# Recognizing a Kazal-type inhibitor domain with an antibody Fv

The target, a Kazal-type serine protease inhibitor domain-containing protein from Cyclobacteriaceae, presents a surface where acidic side chains, aromatic rings and exposed backbone lie close together. A binder must cover the rings while compensating the polar groups for the water they lose. All structures and binding effects here are computed, not measured, and may be mistaken.

Target sequence: MISLVFVSLLFFQCQEEQKPHDCIDQSKINDYGACYDIFAPVCGCDGNTYSNDCYAQNAGVLSFTQGACSEKN

Starting Fv: VH: EVQLQQSGAELVRPGASVKLSCTASGFTITKYFIHWVKQRPEQGLEWIGRIRPNNGDTRYAPKFQDKATITADTSSNTAYLQLSSLTSEDTAVYYCTRSNIYTPPGLDYWGQGTTLTVSS VL: DIQMTQTTSSLSASLGDRVTISCRASQDIKKALNWYQQKPDGTVKLLIYYTSSLQSGVPSRFSGSGSGTDYSLTISNLEQEDIATYFCQQFLDGVLTFGGGTKLEIK

Folding the sequences together gives this model.
């Protein structure tokens, strides 16, 4: 899933070399927010496994899927 | 280099309280959970609880909820464990350790341990 | 609380051996499991996190596996430096619990 500004950023940043830099929204980072501690992993659009959706959201991750990220190596 | 330096050994009497310290270097404690772990030879490792120093959020194992108080001082980069109403059951080595906040919580760096002896 | 059981409290093996240390949870912990090494001097080190992920700086002869309630740590090609006690630890529900430990000795 591309970021919420998907249409305009994709048109201007669609280059041949690297992915869009829109997974982490700095304005959504919440370093002070408390989260529940149940381990229910999600895979962030940045390729990191987060302990649960609350922690992913507090890290500023704009989209994630249920479950840990797939291991490639 | 990441280090957790713990305060020195304590010899205390039953019924007293004690406050153990854990000072971080090479990282800022506001970016991590700081945990405390008790080790008795016969009981193995027991998790006491943890704090998120950035917001003061604490969590305790049920058996330690009335025994332990975990605090932090972000200006000195130090976490504390206070143990109250000490008995011989509190004689142990106490470790501080850290984990990441957002990702799966491995306890990746441990202090050297503080020996607490409770005797009359 | 989730109980973690390491039935084998001590284990002897020879240099070069393949050793497997077992850990059982009282309920499905959905792979929320770590392994630690404690050397005789008390030094504790994270080996494996999230069942099978190798911590940075840990030799590749260490591996972890399991699911549900049953988990293992495997040490291939045992070396003298692997004399230690090994602990499993679950992190499913925010209340961390450790297994009783397995002491590994070289015979």
């Amino acid at each position: 899933m591309i970021s919420l500004v998907f249409v305009s950023l994709l048109f201007f940043q669609c280059q041949e070399e690297q992915k869009p830099h829109d997974c982490i929204d700095q304005s959504k980072i919440n370093d002070y927010g408390a989260c529940y501690d149940i381990f229910a992993p999600v895979c962030g659009c940045d390729g990191n496994t987060y302990s649960n959706d609350c922690y992913a959201q507090n890290a500023g991750v704009l989209s994630f899927t249920q479950g840990a990220c797939s291991e490639k190596n | 280099e990441v280090q957790l330096q713990q305060s020195g050994a304590e010899l205390v009497r039953p019924g007293a309280s004690v406050k153990l310290s854990c000072t971080a270097s090479g990282f800022t404690i506001t970016k991590y959970f700081i945990h405390w772990v008790k080790q008795r030879p016969e009981q193995g490792l027991e998790w006491i609880g943890r704090i998120r120093p950035n917001n003061g959020d604490t969590r305790y194992a049920p058996k330690f909820q009335d025994k332990a108080t975990i605090t932090a001082d972000t200006s000195s980069n130090t976490a504390y464990l206070q143990l109250s109403s000490l008995t011989s059951e509190d004689t142990a080595v106490y470790y501080c350790t850290r984990s990441n906040i957002y990702t799966p919580p491995g306890l990746d760096y441990w202090g050297q341990g503080t020996t607490l002896t409770v005797s009359s | 609380d989730i109980q973690m059981t390491q039935t084998t409290s001590s284990l002897s093996a020879s240099l070069g051996d393949r050793v497997t240390i077992s850990c059982r949870a009282s309920q499905d912990i959905k792979k929320a499991l770590n392994w630690y090494q404690q050397k005789p001097d008390g030094t504790v080190k994270l080996l494996i996190y999230y069942t099978s992920s190798l911590q940075s700086g840990v030799p590749s002869r260490f591996s972890g596996s399991g699911s549900g309630t049953d988990y293992s740590l495997t040490i291939s090609n045992l070396e003298q430096e692997d004399i230690a006690t090994y602990f499993c630890q679950q992190f499913l529900d925010g209340v961390l619990t450790f297994g009783g430990g397995t002491k590994l000795e070289i015979k």

Numbering runs sequentially along each chain. Initially, VH meets the target's D31–D37 loop, strand residues T49 and Y50, and the helix bearing Y55, while VL gathers around target F39. This Fv is the first lead, and each design modifies the current lead.

## 1. VH R59Y

With R59Y, predicted binding is weaker. The arginine in CDR-H2 forms a salt bridge with target D37, whereas tyrosine only grazes it. Losing the positive charge beside a carboxylate is the likely cost.

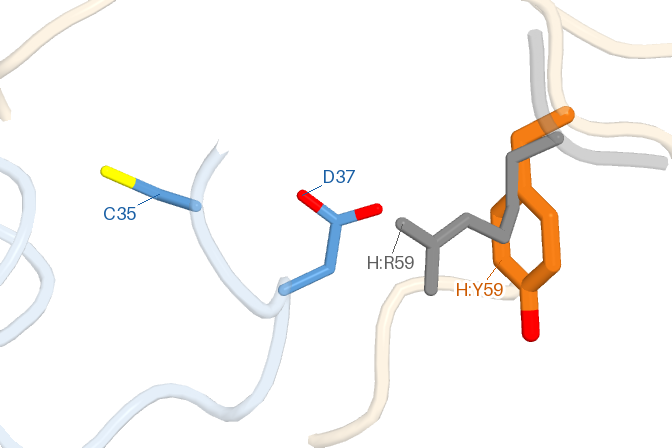
VH R59Y near target C35 and D37, with the old side chain gray, the new one orange and target residues blue. Each close-up shows one of several predicted models, with close polar atoms joined by dashes; the text counts only contacts that most of the models share.

## 2. VH G106I

G106I scores far below the current lead. Neither residue holds a steady target contact from this CDR-H3 position, but VH I101 loses its packing on target Y55. In this setting, the branched side chain may shift the loop.

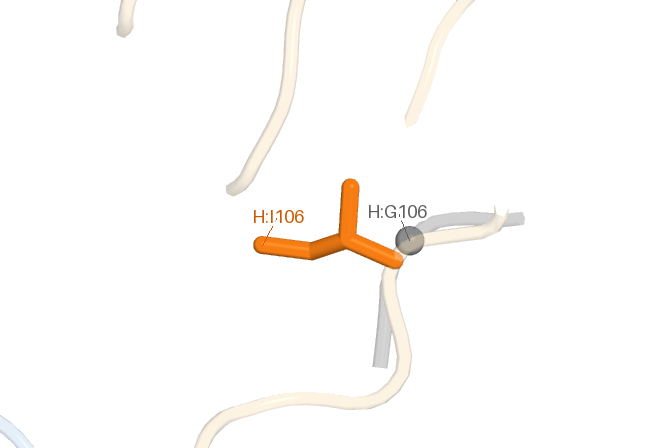
VH G106I, with no target residue close enough to be drawn.

## 3. VH R52N/N54L

R52N/N54L leaves predicted binding about the same. These CDR-H2 substitutions give up hydrogen bonds to the backbone of target D31 and G33. In return, L54 packs on target D31 and Y32, and VH R59 on target D37. New packing may offset the lost bonds, but the lead stays.

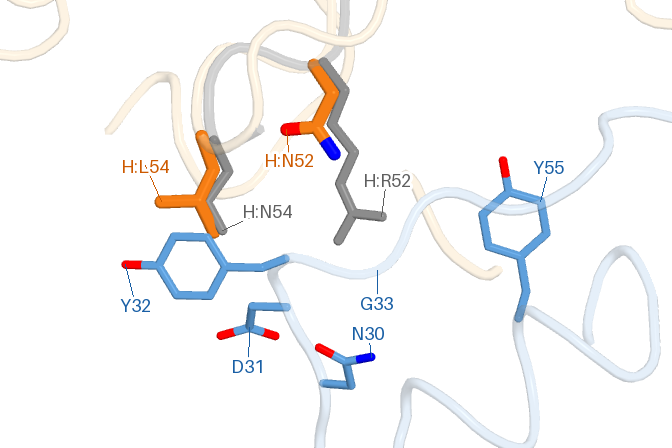
VH R52N/N54L beside target D31, Y32 and G33.

## 4. VH F33W

F33W scores level with the current lead. Phenylalanine in CDR-H1 rests against target Y55, while the larger tryptophan only brushes it, suggesting that this contact contributes little.

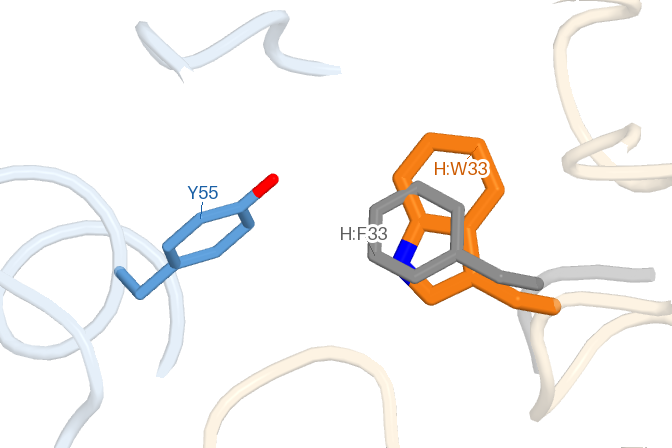
VH F33W near target Y55.

## 5. VH F33M/Y102I

F33M/Y102I is computed to be strongly unfavorable. In CDR-H3, Y102 hydrogen-bonds to target D31 and packs on Y50, Y55, N58 and A59. Isoleucine keeps only the Y50 contact and a backbone bond to target S51. Neighboring VH T103 and P104 lose contacts too, and M33 scarcely reaches the target. The missing tyrosine is the likelier cause, though it is not isolated.

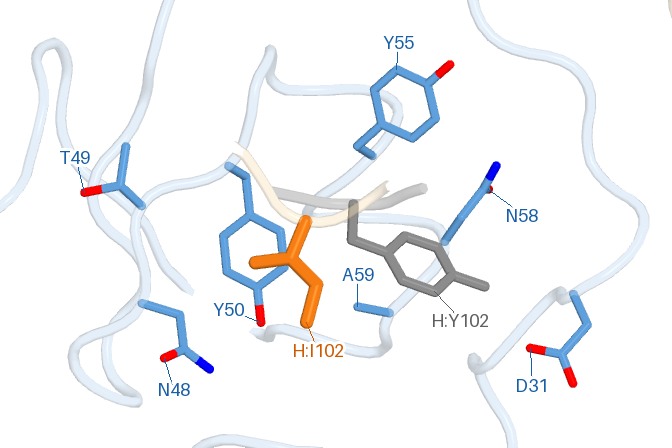
VH Y102I among target D31, Y50, Y55, N58 and A59.

## 6. VH N100P

N100P scores above the current lead and replaces it. Neither residue steadily touches the target, and the added packing of VH R59 on target D37 explains little. Proline restricts backbone rotation, so it may hold CDR-H3 nearer its bound shape.

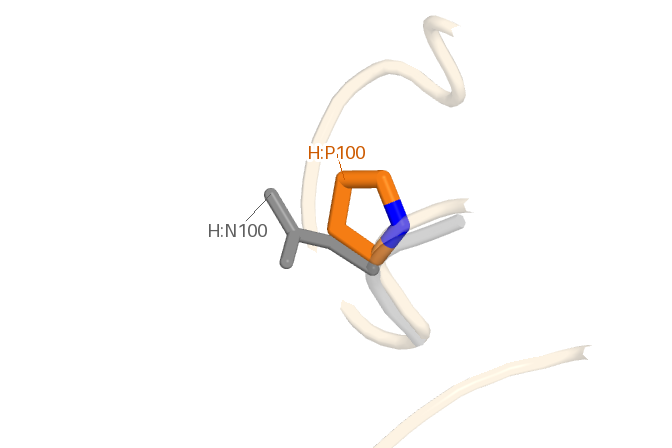
VH N100P, with no target residue within drawing range.

## 7. VH F33Y/N54I/N55Q

Predicted binding barely moves with F33Y/N54I/N55Q. Y33 gains a hydrogen bond to target Y55, Q55 extends backbone bonding from target Y32 to G33, and I54 trades a bond to target D31 for packing. New hydrogen bonds may merely replace ones to water, and the set is not kept.

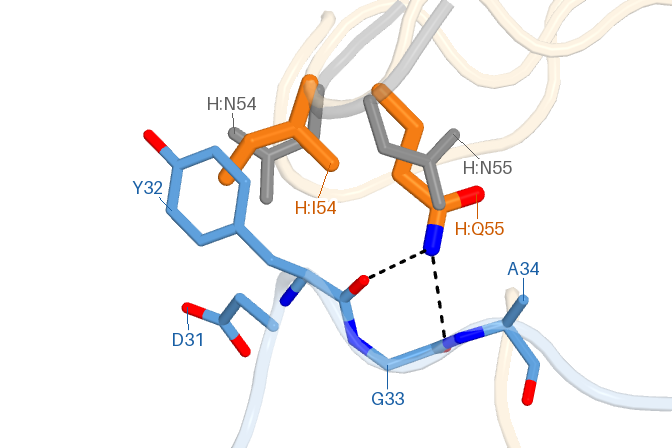
VH N54I/N55Q along target D31, Y32, G33 and A34.

## 8. VL L92Y

L92Y is computed to be neutral. This CDR-L3 position keeps its backbone hydrogen bond with target F39, and the ring adds packing on target I38 and F39, while VH R59 packs less on target D37. The extra surface brings no net gain.

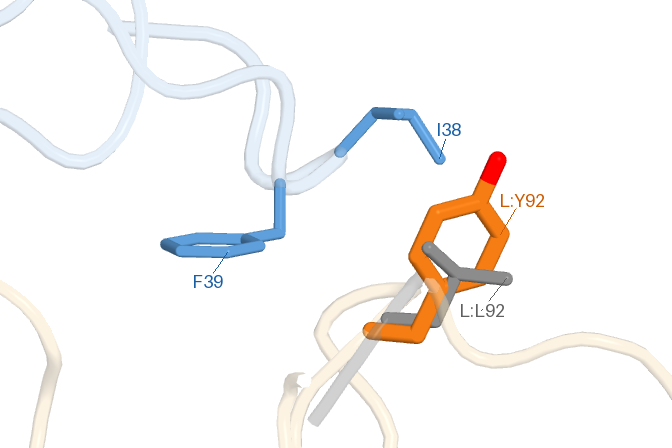
VL L92Y beside target I38 and F39.

## 9. VH N54I

Alone, N54I scores about the same as the current lead, which stays. Isoleucine cannot make asparagine's hydrogen bond to the target D31 backbone, but lies against D31 and Y32. Polar and nonpolar contact seem interchangeable here.

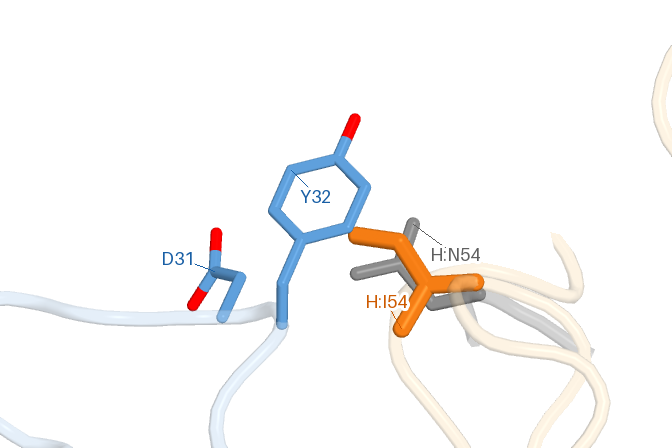
VH N54I beside target D31 and Y32.

## 10. VH F33P/P105I

Predicted binding is much weaker with F33P/P105I. Faint contacts with target Y55 and S51, respectively, disappear. VH R52 leaves the backbone of target D31 and G33 for D37 and Y55, and VH I101 slips off Y55. Adding one proline and removing another may reshape the loops, and either could be responsible.

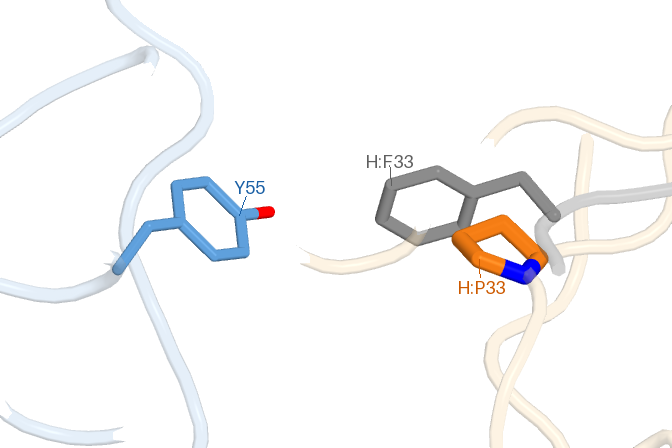
VH F33P near target Y55.

## 11. VH F33Y/N55P/Y102S

F33Y/N55P/Y102S falls far below the current lead. Y33 again bonds to target Y55, but P55 and neighboring VH N54 lose their bonds to the target backbone. Serine at 102 reaches neither target D31 nor the helix, which plausibly accounts for much of the drop.

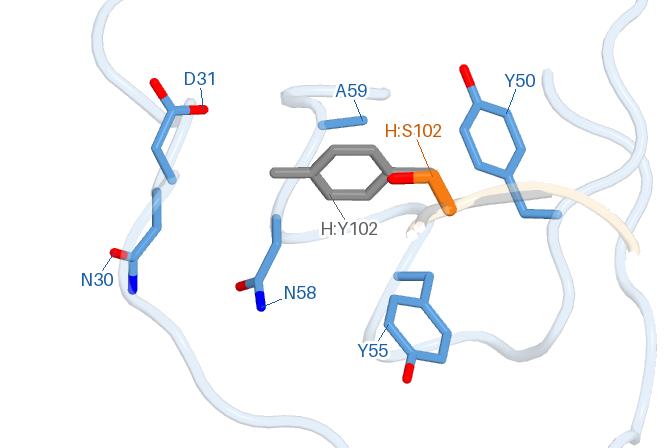
VH Y102S among target D31, Y50, Y55, N58 and A59.

## 12. VH N54I/P104I and VL F91Y

Together, N54I/P104I and F91Y are computed to be favorable and become the current lead. Like their predecessors, I104 packs on target F39 and T49, and Y91 on F39. VH T103 now settles against target T49 and Y50, and VH P105 against F39, although VH N55 loses its bond to target Y32. Since N54I alone was neutral, closer fit around F39 and the strand may explain the gain, but no single substitution can be credited.

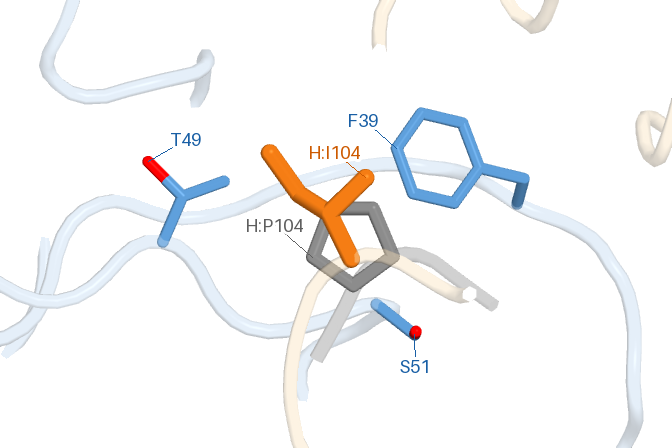
VH P104I near target F39, T49 and S51.

## 13. VH N55Q

N55Q makes no appreciable difference to predicted binding and is not kept. Asparagine now only skims target Y32, whereas the longer glutamine packs on it and bonds to the backbone of Y32 and G33. Immobilizing a flexible side chain may cancel that benefit.

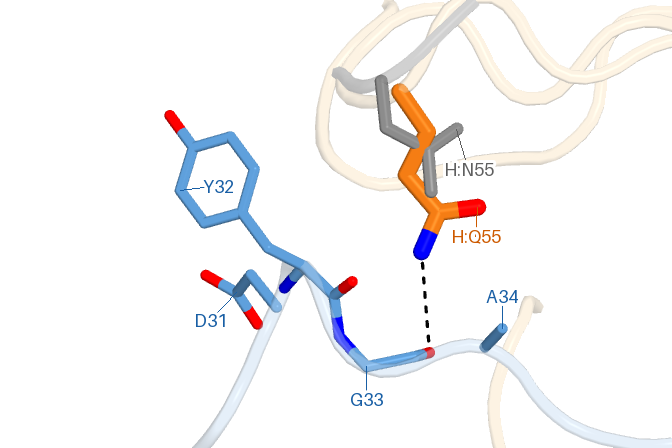
VH N55Q along target D31, Y32, G33 and A34.

## 14. VH G106I and VL D93E

Predicted binding is stronger with G106I and D93E, and both enter the current lead. In CDR-L3, aspartate hardly meets target D37 and I38, while glutamate's extra methylene lets it pack on I38. I106 still has no steady target contact. It was strongly unfavorable in design 2, so the intervening substitutions, including N100P and P104I, may accommodate it, or D93E may outweigh its cost.

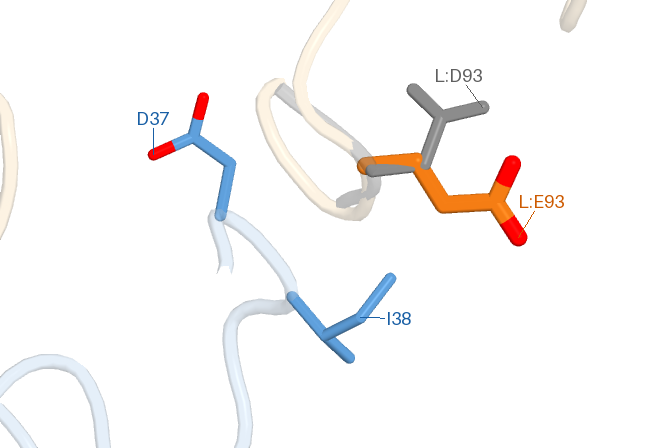
VL D93E beside target D37 and I38.

## 15. VH P105Q and VL A32Q/L92F

P105Q with A32Q/L92F scores far below the current lead. All the original residues meet target F39: P105 and CDR-L1's A32 by packing, L92 through its backbone. The new complex cannot be modelled reliably, so its contacts are unknown. Larger, polar glutamines may crowd the phenyl ring.

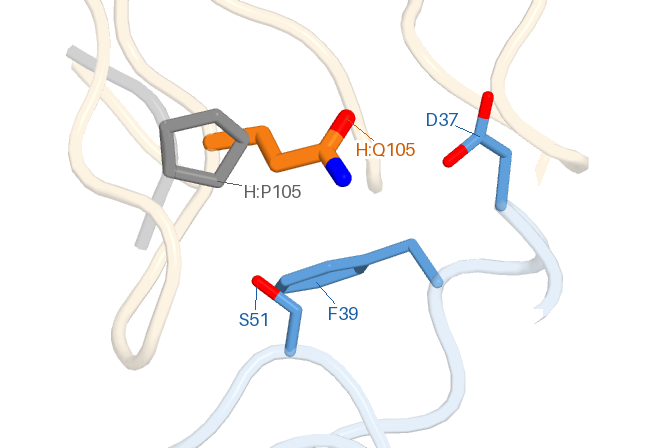
VH P105Q near target D37, F39 and S51.

## 16. VH I101W and VL Y50F

The pairing of I101W and Y50F is computed to be highly unfavorable. In CDR-L2, F50 preserves packing on target F39, A68 and E71 but lacks the hydroxyl that bonds to E71. W101 keeps contact with target Y55 and adds D31, while VH T103 lifts off target T49 and Y50. The lost bond, the added bulk or both could be to blame.

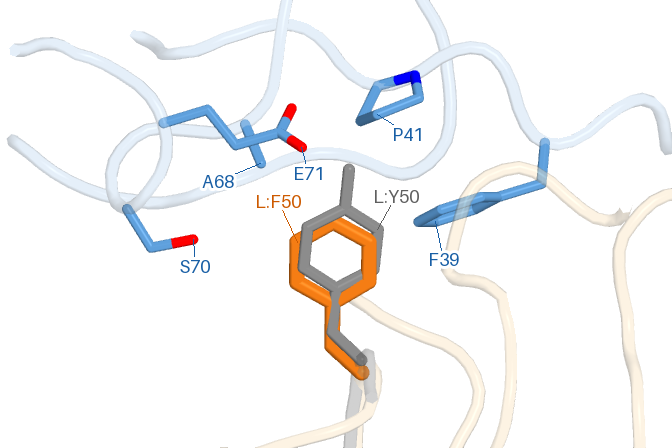
VL Y50F near target F39, A68 and E71.

## 17. VH R50N/N55D/Y102L

With R50N/N55D/Y102L, predicted binding is far weaker. N50 in CDR-H2 forfeits the salt bridge to target D37, and D55 brings negative charge toward an acidic loop. L102 retains target Y50, S51 and Y55 but loses D31, N58 and A59. Their separate costs are unresolved.

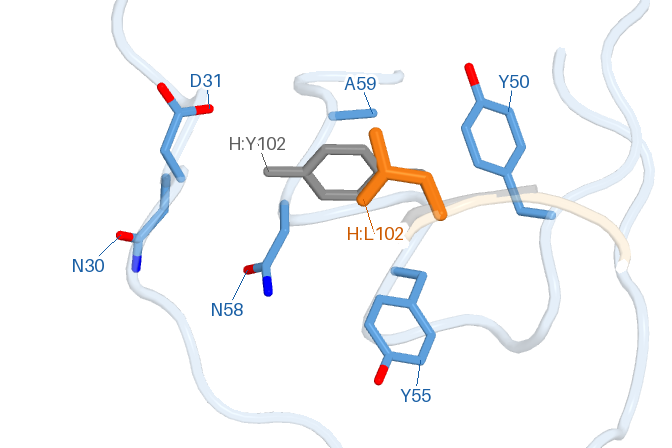
VH Y102L among target D31, Y50, Y55, N58 and A59.

## What the target asks of a binder

Design 14 is the best overall, scoring far above the start with a confidently modelled interface. It carries VH N54I/N100P/P104I/G106I and VL F91Y/D93E.

Final Fv: VH: EVQLQQSGAELVRPGASVKLSCTASGFTITKYFIHWVKQRPEQGLEWIGRIRPINGDTRYAPKFQDKATITADTSSNTAYLQLSSLTSEDTAVYYCTRSPIYTIPILDYWGQGTTLTVSS VL: DIQMTQTTSSLSASLGDRVTISCRASQDIKKALNWYQQKPDGTVKLLIYYTSSLQSGVPSRFSGSGSGTDYSLTISNLEQEDIATYFCQQYLEGVLTFGGGTKLEIK

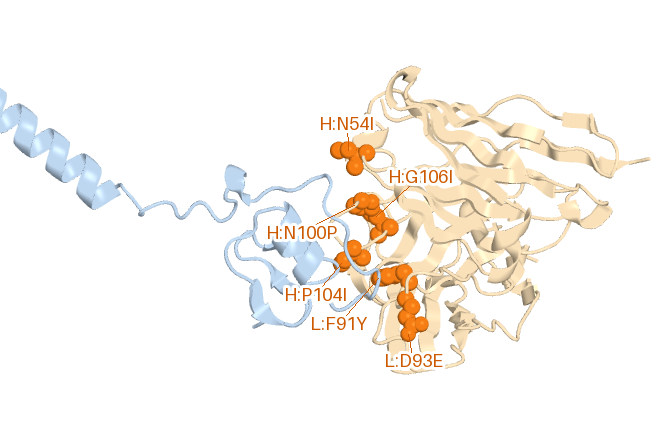
The final complex, with the target pale blue, the binder pale orange and side chains differing from the start as orange spheres.

The predictions favor tyrosine at VH 102, spanning target D31, Y50 and the helix. Every design replacing it fares much worse, though always with other substitutions. They also favor complementary partners for the acids: VH R50 and R59 for target D37, and VL K31 and the VL Y50 hydroxyl for target E71.

Target F39 appears to suit a snug, largely nonpolar enclosure of VH I104 and P105 and VL A32, Y50 and Y91, with a backbone bond from VL 92. Behind the contacts, VH P100 is favored, while VH I106 appears to depend on context.

VH 54 tolerates polar or aliphatic side chains, and extra contacts from VH 33, VH 55 or VL 92 bring no predicted gain. The predictions argue against removing positive charge near target D37, shrinking VH Y102 and, less certainly, crowding target F39, enlarging VH I101 or replacing VH P105.